Fitting a minibinder to a DUF4440 protein

The surface this minibinder covers spans acidic loops, charged helical patches and strands bearing aromatic side chains. It belongs to a DUF4440 domain-containing protein from Micrococcales.

The target sequence, which may be one domain of that protein: MRSSAIDTVLALMRAFHEQDRAAAEALIHADFVFTSPQDDHLDRAAWFERCFPSADHFDAPSVTLQIVETDGIVLRRYEYVVDGTTFRNVEATRVIDGAVREVEVYFGGAA

The starting binder, 87 residues long: SEEERRYLERAADYYMRLAREGGAEAVEQHIQAKPITPEVQEAVLEYFLRRLREEGEPELEETIEAAERQLAKARERRARRAARRAR

Computed backbone of the complex, before any changes:
């Protein structure tokens, strides 16, 4: 049985890939914070401005290798392809009340 | 805006650190993998290139070339997105 937090994360992935802004807005918490190697606590508005519209950067949707939930945190290990190069990441996503509150991205480099 | 400048400064600081610790290959991988709009990527790379050129260090030449390749790609993406929106 898959947790509702995992379902929320996967729904946001689909909304991102499909560029379904309304679906993404319904899935992202008002107090959302995004952290990555280059982004230090990017807020919801900035993420929607700078990151959400960038789905066409990827050659195809990411491939989930492993996804698990513990204590409201979803850990997703995945691969993605940009201009023919495969990269690997881990994302730690906090889900609160069916909404993504926090995402932290760990860049794994080229596979 | 001031927030935009700080974003550019932080991104460039990160890439400068990567250049010194991991060289041009590390810099190019991180830039290539970053999923942001090409408009923002162009701004970051233009700022980063300005900083690299101001340093003037020969060991940064490969990093300059990598950033220039990625800037060209960001500009191509920006043009393609603009063409799609005009349809």
């Amino acid at each position: 049985m898959r947790s509702s937090a995992i379902d929320t994360v996967l729904a946001l992935m689909r909304a991102f890939h499909e560029q379904d802004r309304a679906a993404a807005e319904a899935l992202i918490h008002a107090d959302f914070v995004f952290t990555s190697p280059q982004d230090d606590h990017l807020d919801r508005a900035a993420w929607f401005e700078r990151c959400f519209p960038s789905a066409d950067h990827f050659d195809a949707p990411s491939v989930t290798l492993q996804i698990v939930e513990t204590d409201g945190i979803v850990l997703r290990r995945y691969e993605y392809v940009v201009d023919g190069t495969t990269f690997r990441n881990v994302e730690a996503t906090r889900v609160i009340d069916g909404a993504v509150r926090e995402v932290e991205v760990y860049f794994g480099g080229a596979a | 805006s001031e927030e935009e400048r700080r974003y550019l400064e932080r991104a460039a600081d990160y890439y400068m650190r990567l250049a010194r610790e991991g060289g041009a290959e590390a810099v190019e991988q991180h830039i290539q993998a970053k999923p942001i709009t090409p408009e923002v990527q162009e701004a970051v790379l233009e700022y980063f290139l300005r900083r690299l050129r101001e340093e003037g260090e020969p060991e940064l030449e490969e990093t300059i070339e990598a950033a220039e390749r990625q800037l060209a790609k960001a500009r191509e993406r920006r043009a393609r997105r603009a063409a799609r929106r005009a349809r």

The binder's first helix lies along target residues P37 to L42, and its second meets the target's aromatic Y80, F87 and F107. The following loop and third helix reach target R50, while the fourth helix offers positive charges to target D56 and D83.

All structures and mutation effects here are computed predictions, not measurements. Each variant mutates the best binder so far, called the reference, and is compared with it.

What does K34→G/R81→K do? Predicted affinity falls sharply. In the reference, binder K34 hydrogen-bonds to target S36 and forms a salt bridge with target D39, while binder R81 pairs with target D56. The variant cannot be placed reliably. Glycine removes a whole side chain and seems the harsher mutation, though the two are not tested separately.

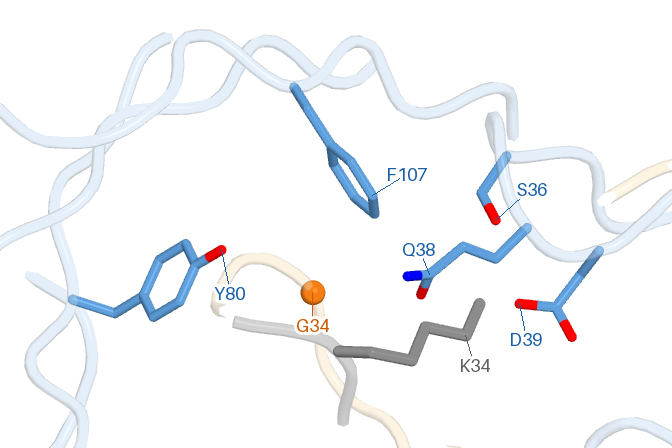
K34→G near target S36, Q38 and D39, with the old side chain gray, the new one orange and target residues blue. In every panel, a dashed line is a polar contact in that particular model; the text goes by what most predictions agree on, which may be fewer bonds.

How does P35→Q/R77→Y fare? Predicted binding is reduced. Glutamine keeps proline's contact with target F58 but loses the backbone hydrogen bond to target S54. Tyrosine hydrogen-bonds to target D56, perhaps a poor exchange for arginine's salt bridge.

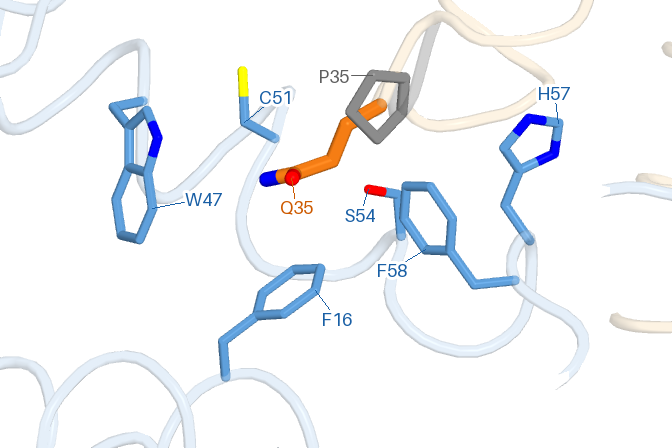
P35→Q near target F16, S54 and F58.

What about Y7→L/A33→Y? Predicted affinity drops steeply. Leucine retains contact with target R50 but gives up target L42 and the hydrogen bond to target D39. At binder position 33, tyrosine reaches target P37 and loses target F87, suggesting that a large ring fits differently from alanine's methyl group.

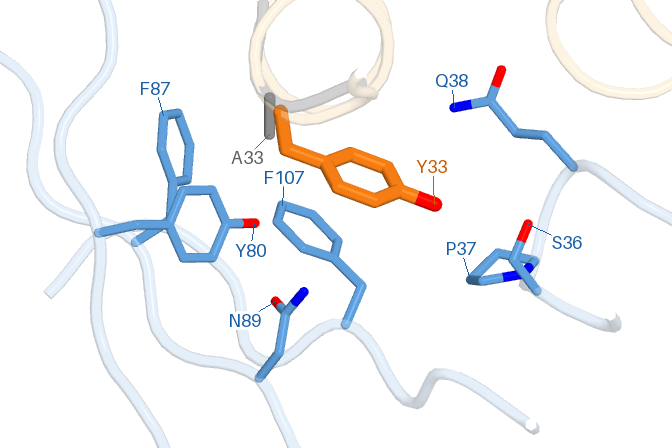
A33→Y near target P37, Y80, F87 and F107.

What follows from A33→D/K34→E? Predicted binding is greatly reduced, and no dependable bound arrangement emerges. A plausible reason is that one negative charge lands against the target's aromatic patch, while another replaces the lysine that pairs with target D39.

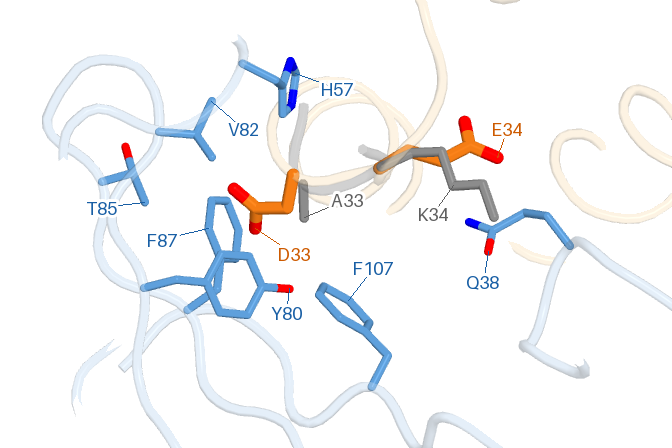
A33→D/K34→E laid onto the reference pose, near target Q38, Y80, F87 and F107.

How does Y15→W/K34→H compare? Predicted affinity falls. Tryptophan stays against target Q38 and adds a hydrogen bond to it. Histidine, shorter than lysine and mostly neutral, loses the bonds to target S36, D39 and H57, which may outweigh that gain.

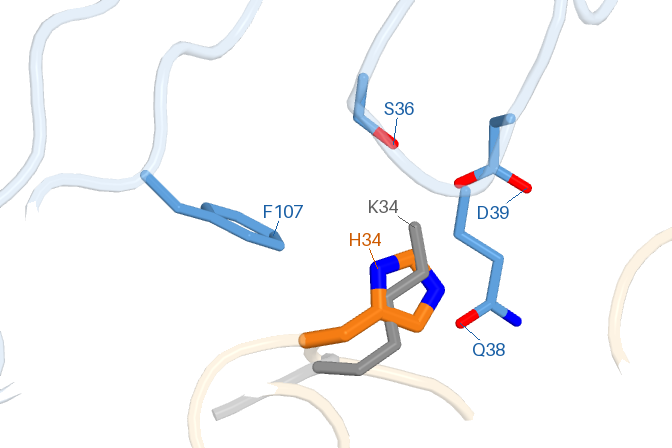
K34→H near target S36, Q38, D39 and F107.

What happens with A26→E/Q29→L? Predicted affinity rises, and this variant becomes the reference. Leucine keeps glutamine's contact with target F87 and also reaches target A110, so a nonpolar side chain probably suits this spot. Binder position 26 has no consistent target contact before or after, although an indirect contribution remains possible.

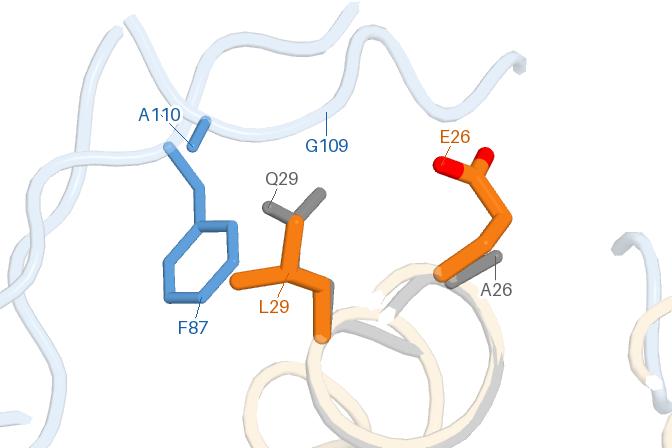
A26→E/Q29→L with target F87, G109 and A110.

Does E3→A/R77→L change anything? Predicted binding is reduced. In the reference, binder E3 forms a salt bridge with target R50, and binder R77 bonds to target D56 and H57. Neither nonpolar replacement holds a contact, so lost polar pairing is a likely cost.

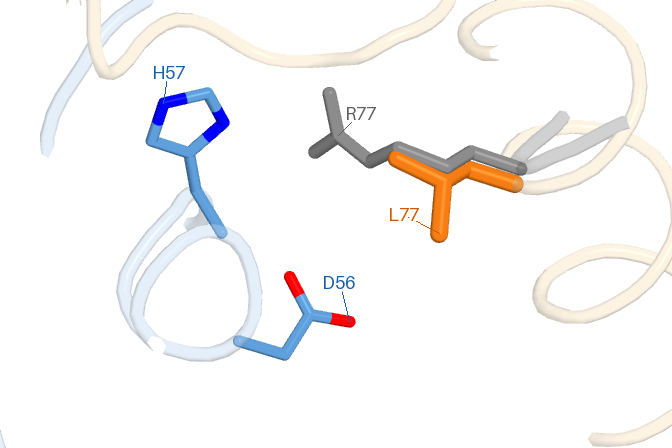
R77→L near target D56 and H57.

What comes of L29→P/A33→I? Predicted affinity falls a long way, and the binder's placement becomes uncertain. Both original residues rest against target F87. Proline may distort the second helix, and branched isoleucine may crowd the space that alanine fills.

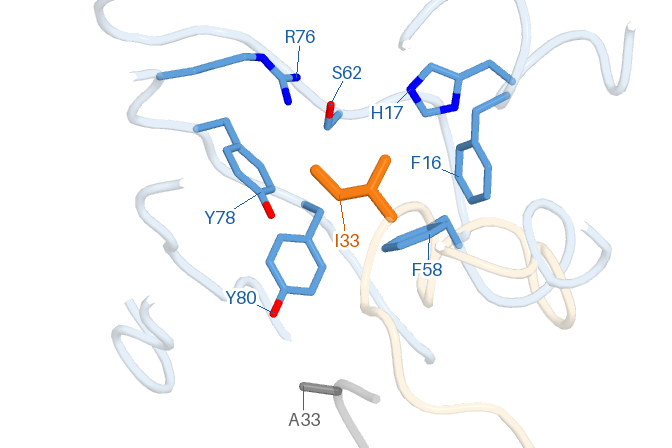
A33→I laid onto the reference pose, with target F58, Y78 and Y80.

And Y15→P/R81→Y? Predicted binding is much reduced. Proline loses tyrosine's packing and hydrogen bond with target Q38 and may disrupt the first helix. The new tyrosine only grazes target D56, whereas arginine forms a salt bridge there and bonds to the backbone of target P53.

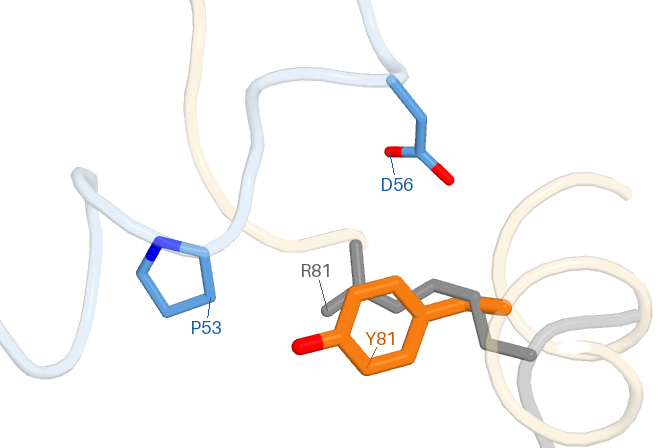
R81→Y near target P53 and D56.

What is the effect of R10→D/Y14→R? Predicted affinity declines. The salt bridge to target D40 moves from binder position 10 to 14, but the ring's contact with target P37 disappears. Binder Y7 and K34 also lose hydrogen bonds, suggesting a wider disturbance along this target loop.

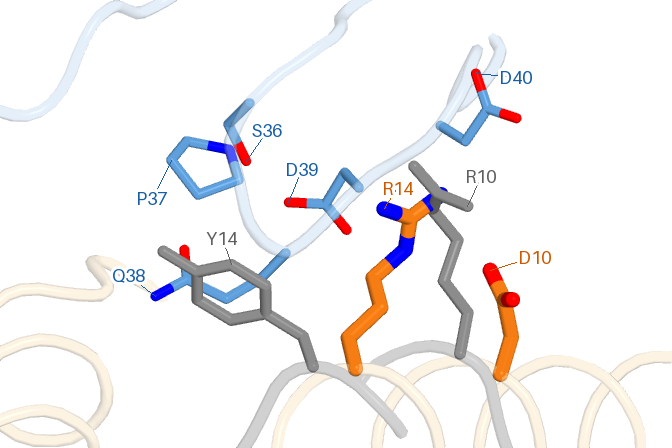
R10→D/Y14→R near target P37, Q38 and D40.

Where does H30→Q/T37→N lead? Predicted binding is improved, and both mutations join the reference. Glutamine preserves histidine's contact with target F107. Asparagine keeps threonine's contacts with target R50 and P53 and adds a hydrogen bond to the backbone of target E49. That bond may help, but other things shift too: binder A33 trades packing for a backbone hydrogen bond with target Y80, and binder R77 switches its salt bridge from target D56 to D83.

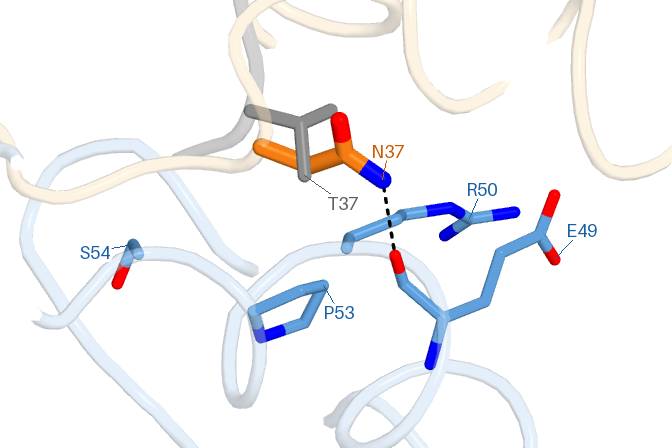
T37→N near target E49, R50 and P53.

How does E4→M/Y7→K turn out? Predicted affinity falls sharply. Methionine removes a negative charge beside target E49, which looks helpful on paper. Lysine, however, loses tyrosine's hydrogen bond to target D39 and its contact with target R50, whose positive charge may repel it.

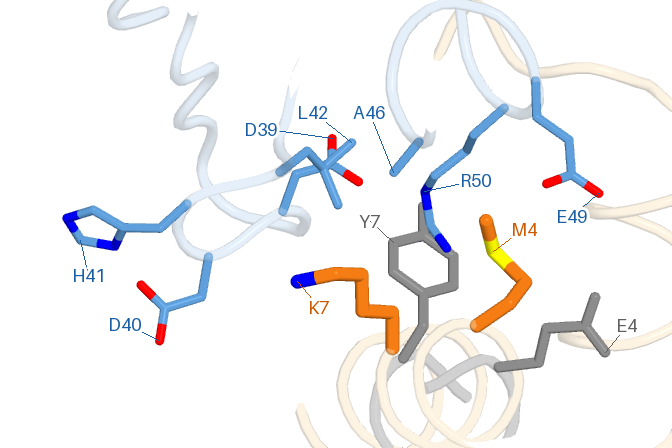
E4→M/Y7→K near target D39, L42, E49 and R50.

What does E4→D/Y15→D bring? A large fall in predicted affinity. Binder position 4 remains acidic beside target E49, while position 15 lets go of target Q38. The salt bridge from binder R10 to target D40 also vanishes, so the tyrosine may help seat the whole helix.

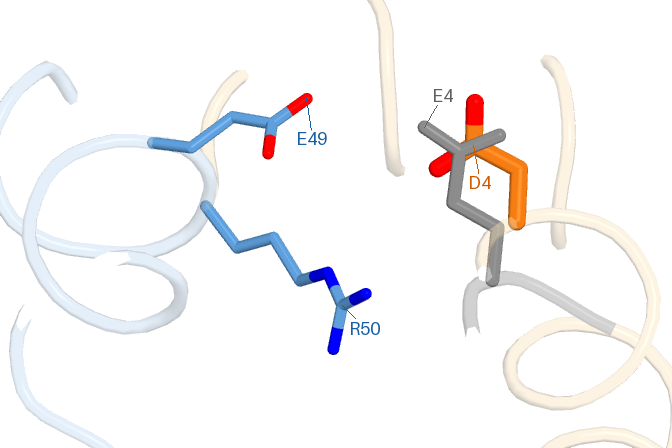
E4→D near target E49 and R50.

How about Y15→R/V40→E? Predicted binding is strongly reduced. Arginine still hydrogen-bonds to target Q38 but lacks tyrosine's packing, and glutamate adds a salt bridge with target R50 to the contact valine makes. These contacts do not readily explain so large a loss.

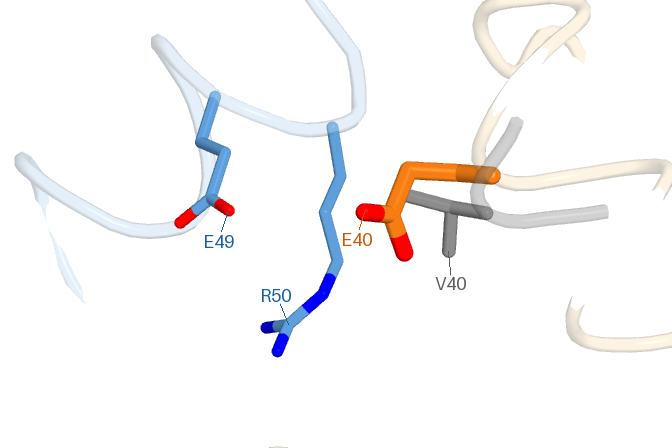
V40→E near target E49 and R50.

What results from Y7→W/Y14→L? Predicted affinity drops heavily, with no trustworthy placement on the target. In the reference, these two tyrosines cover target P37, Q38, D39, L42 and R50. Both replacements lack the hydroxyl and differ in shape, so hydrophobic bulk alone appears insufficient.

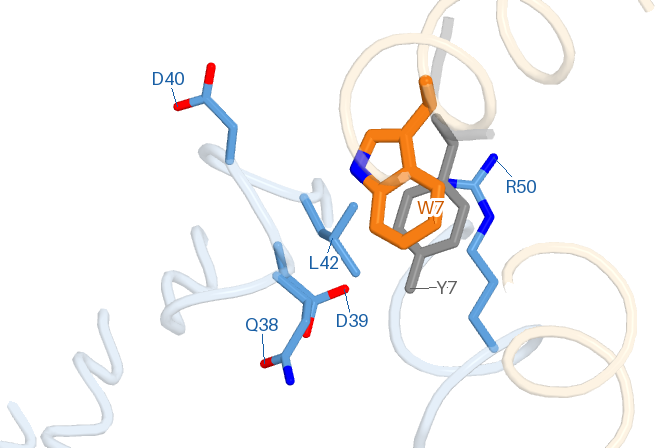
Y7→W laid onto the reference pose, near target D39, L42 and R50.

How does the design respond to Y15→V/V40→A? Predicted binding is greatly reduced. Alanine still touches target R50, but valine at binder position 15 no longer engages target Q38, and binder K34 loses its bond to target S36. The missing ring is again a suspect, though its effect is not isolated.

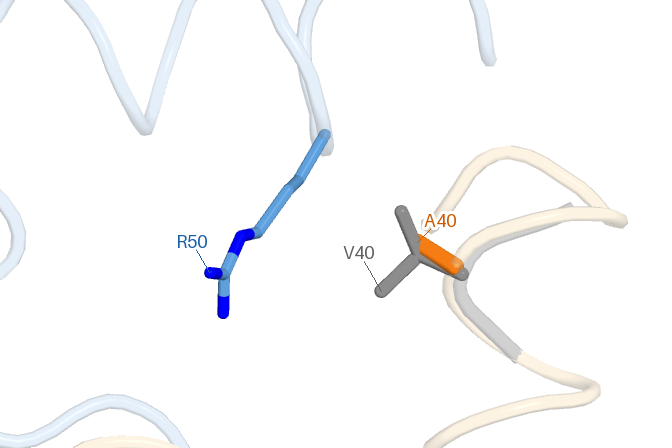
V40→A beside target R50.

What happens with A33→G/K34→M? Predicted affinity falls steeply. Glycine keeps the backbone bond to target Y80 but has no methyl group to set against target F87 and F107. Methionine settles against target V105 and F107, and these nonpolar contacts apparently cannot replace lysine's polar network.

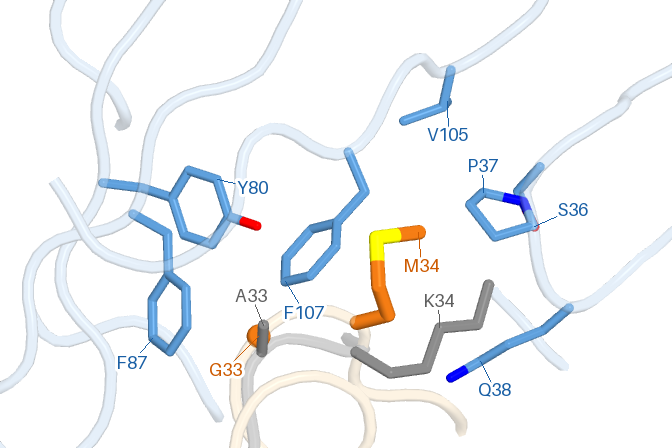
A33→G/K34→M near target Y80, F87, V105 and F107.

What does K34→E/P35→M do? Predicted binding is far weaker. Methionine reaches beyond proline's contacts into a hydrophobic group of target residues including F16, F34 and W47. Glutamate, meanwhile, turns the salt bridge with target D39 into a meeting of like charges, which may overwhelm any benefit.

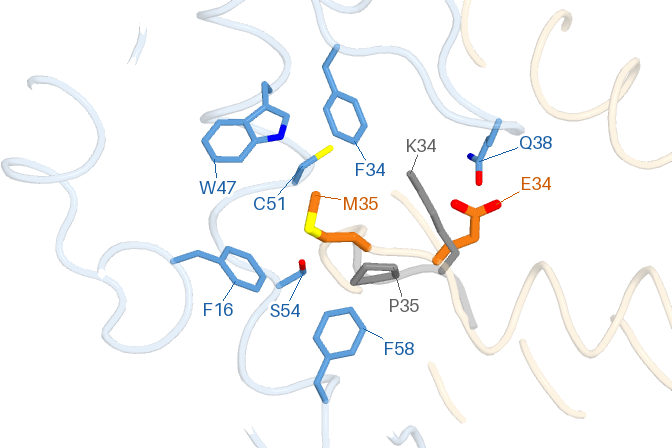
K34→E/P35→M near target F16, F34, Q38, W47 and F58.

The best design overall carries A26→E/Q29→L/H30→Q/T37→N. Its predicted binding is greatly improved over the start, and its interface is modelled with confidence.

Its sequence: SEEERRYLERAADYYMRLAREGGAEEVELQIQAKPINPEVQEAVLEYFLRRLREEGEPELEETIEAAERQLAKARERRARRAARRAR

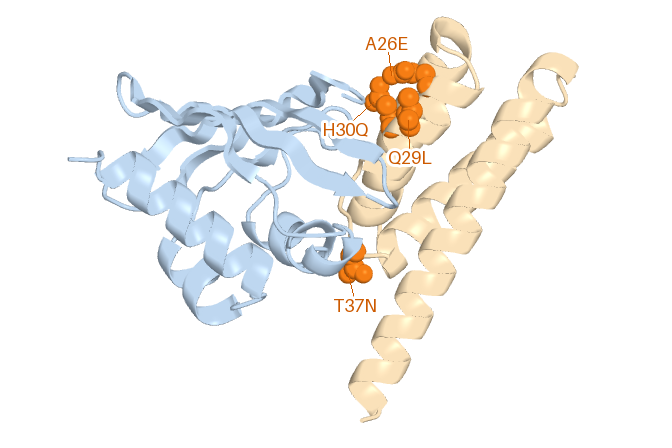
The final complex, with the target pale blue, the binder pale orange and side chains that differ from the start as orange spheres.

What does this target want from a binder? Since mutations come in pairs, the preference at each position is an inference. Along the target loop from S36 to D40, the predictions favor a binder with lysine at 34, arginine at 10 and tyrosines at 7, 14 and 15, combining positive charge with rings that pack and offer hydrogen bonds. Against the target's aromatic patch, they favor leucine at binder position 29, glutamine at 30 and a small alanine at 33. Elsewhere on the binder, they favor proline at 35, asparagine at 37 to reach the target backbone, valine at 40, and arginines at 77 and 81 facing target D83 and D56.

The predictions argue against acidic residues at binder positions 10 and 34, bulk or charge at 33, proline within the contacting helices, and giving up an established tyrosine or salt bridge for a new contact nearby.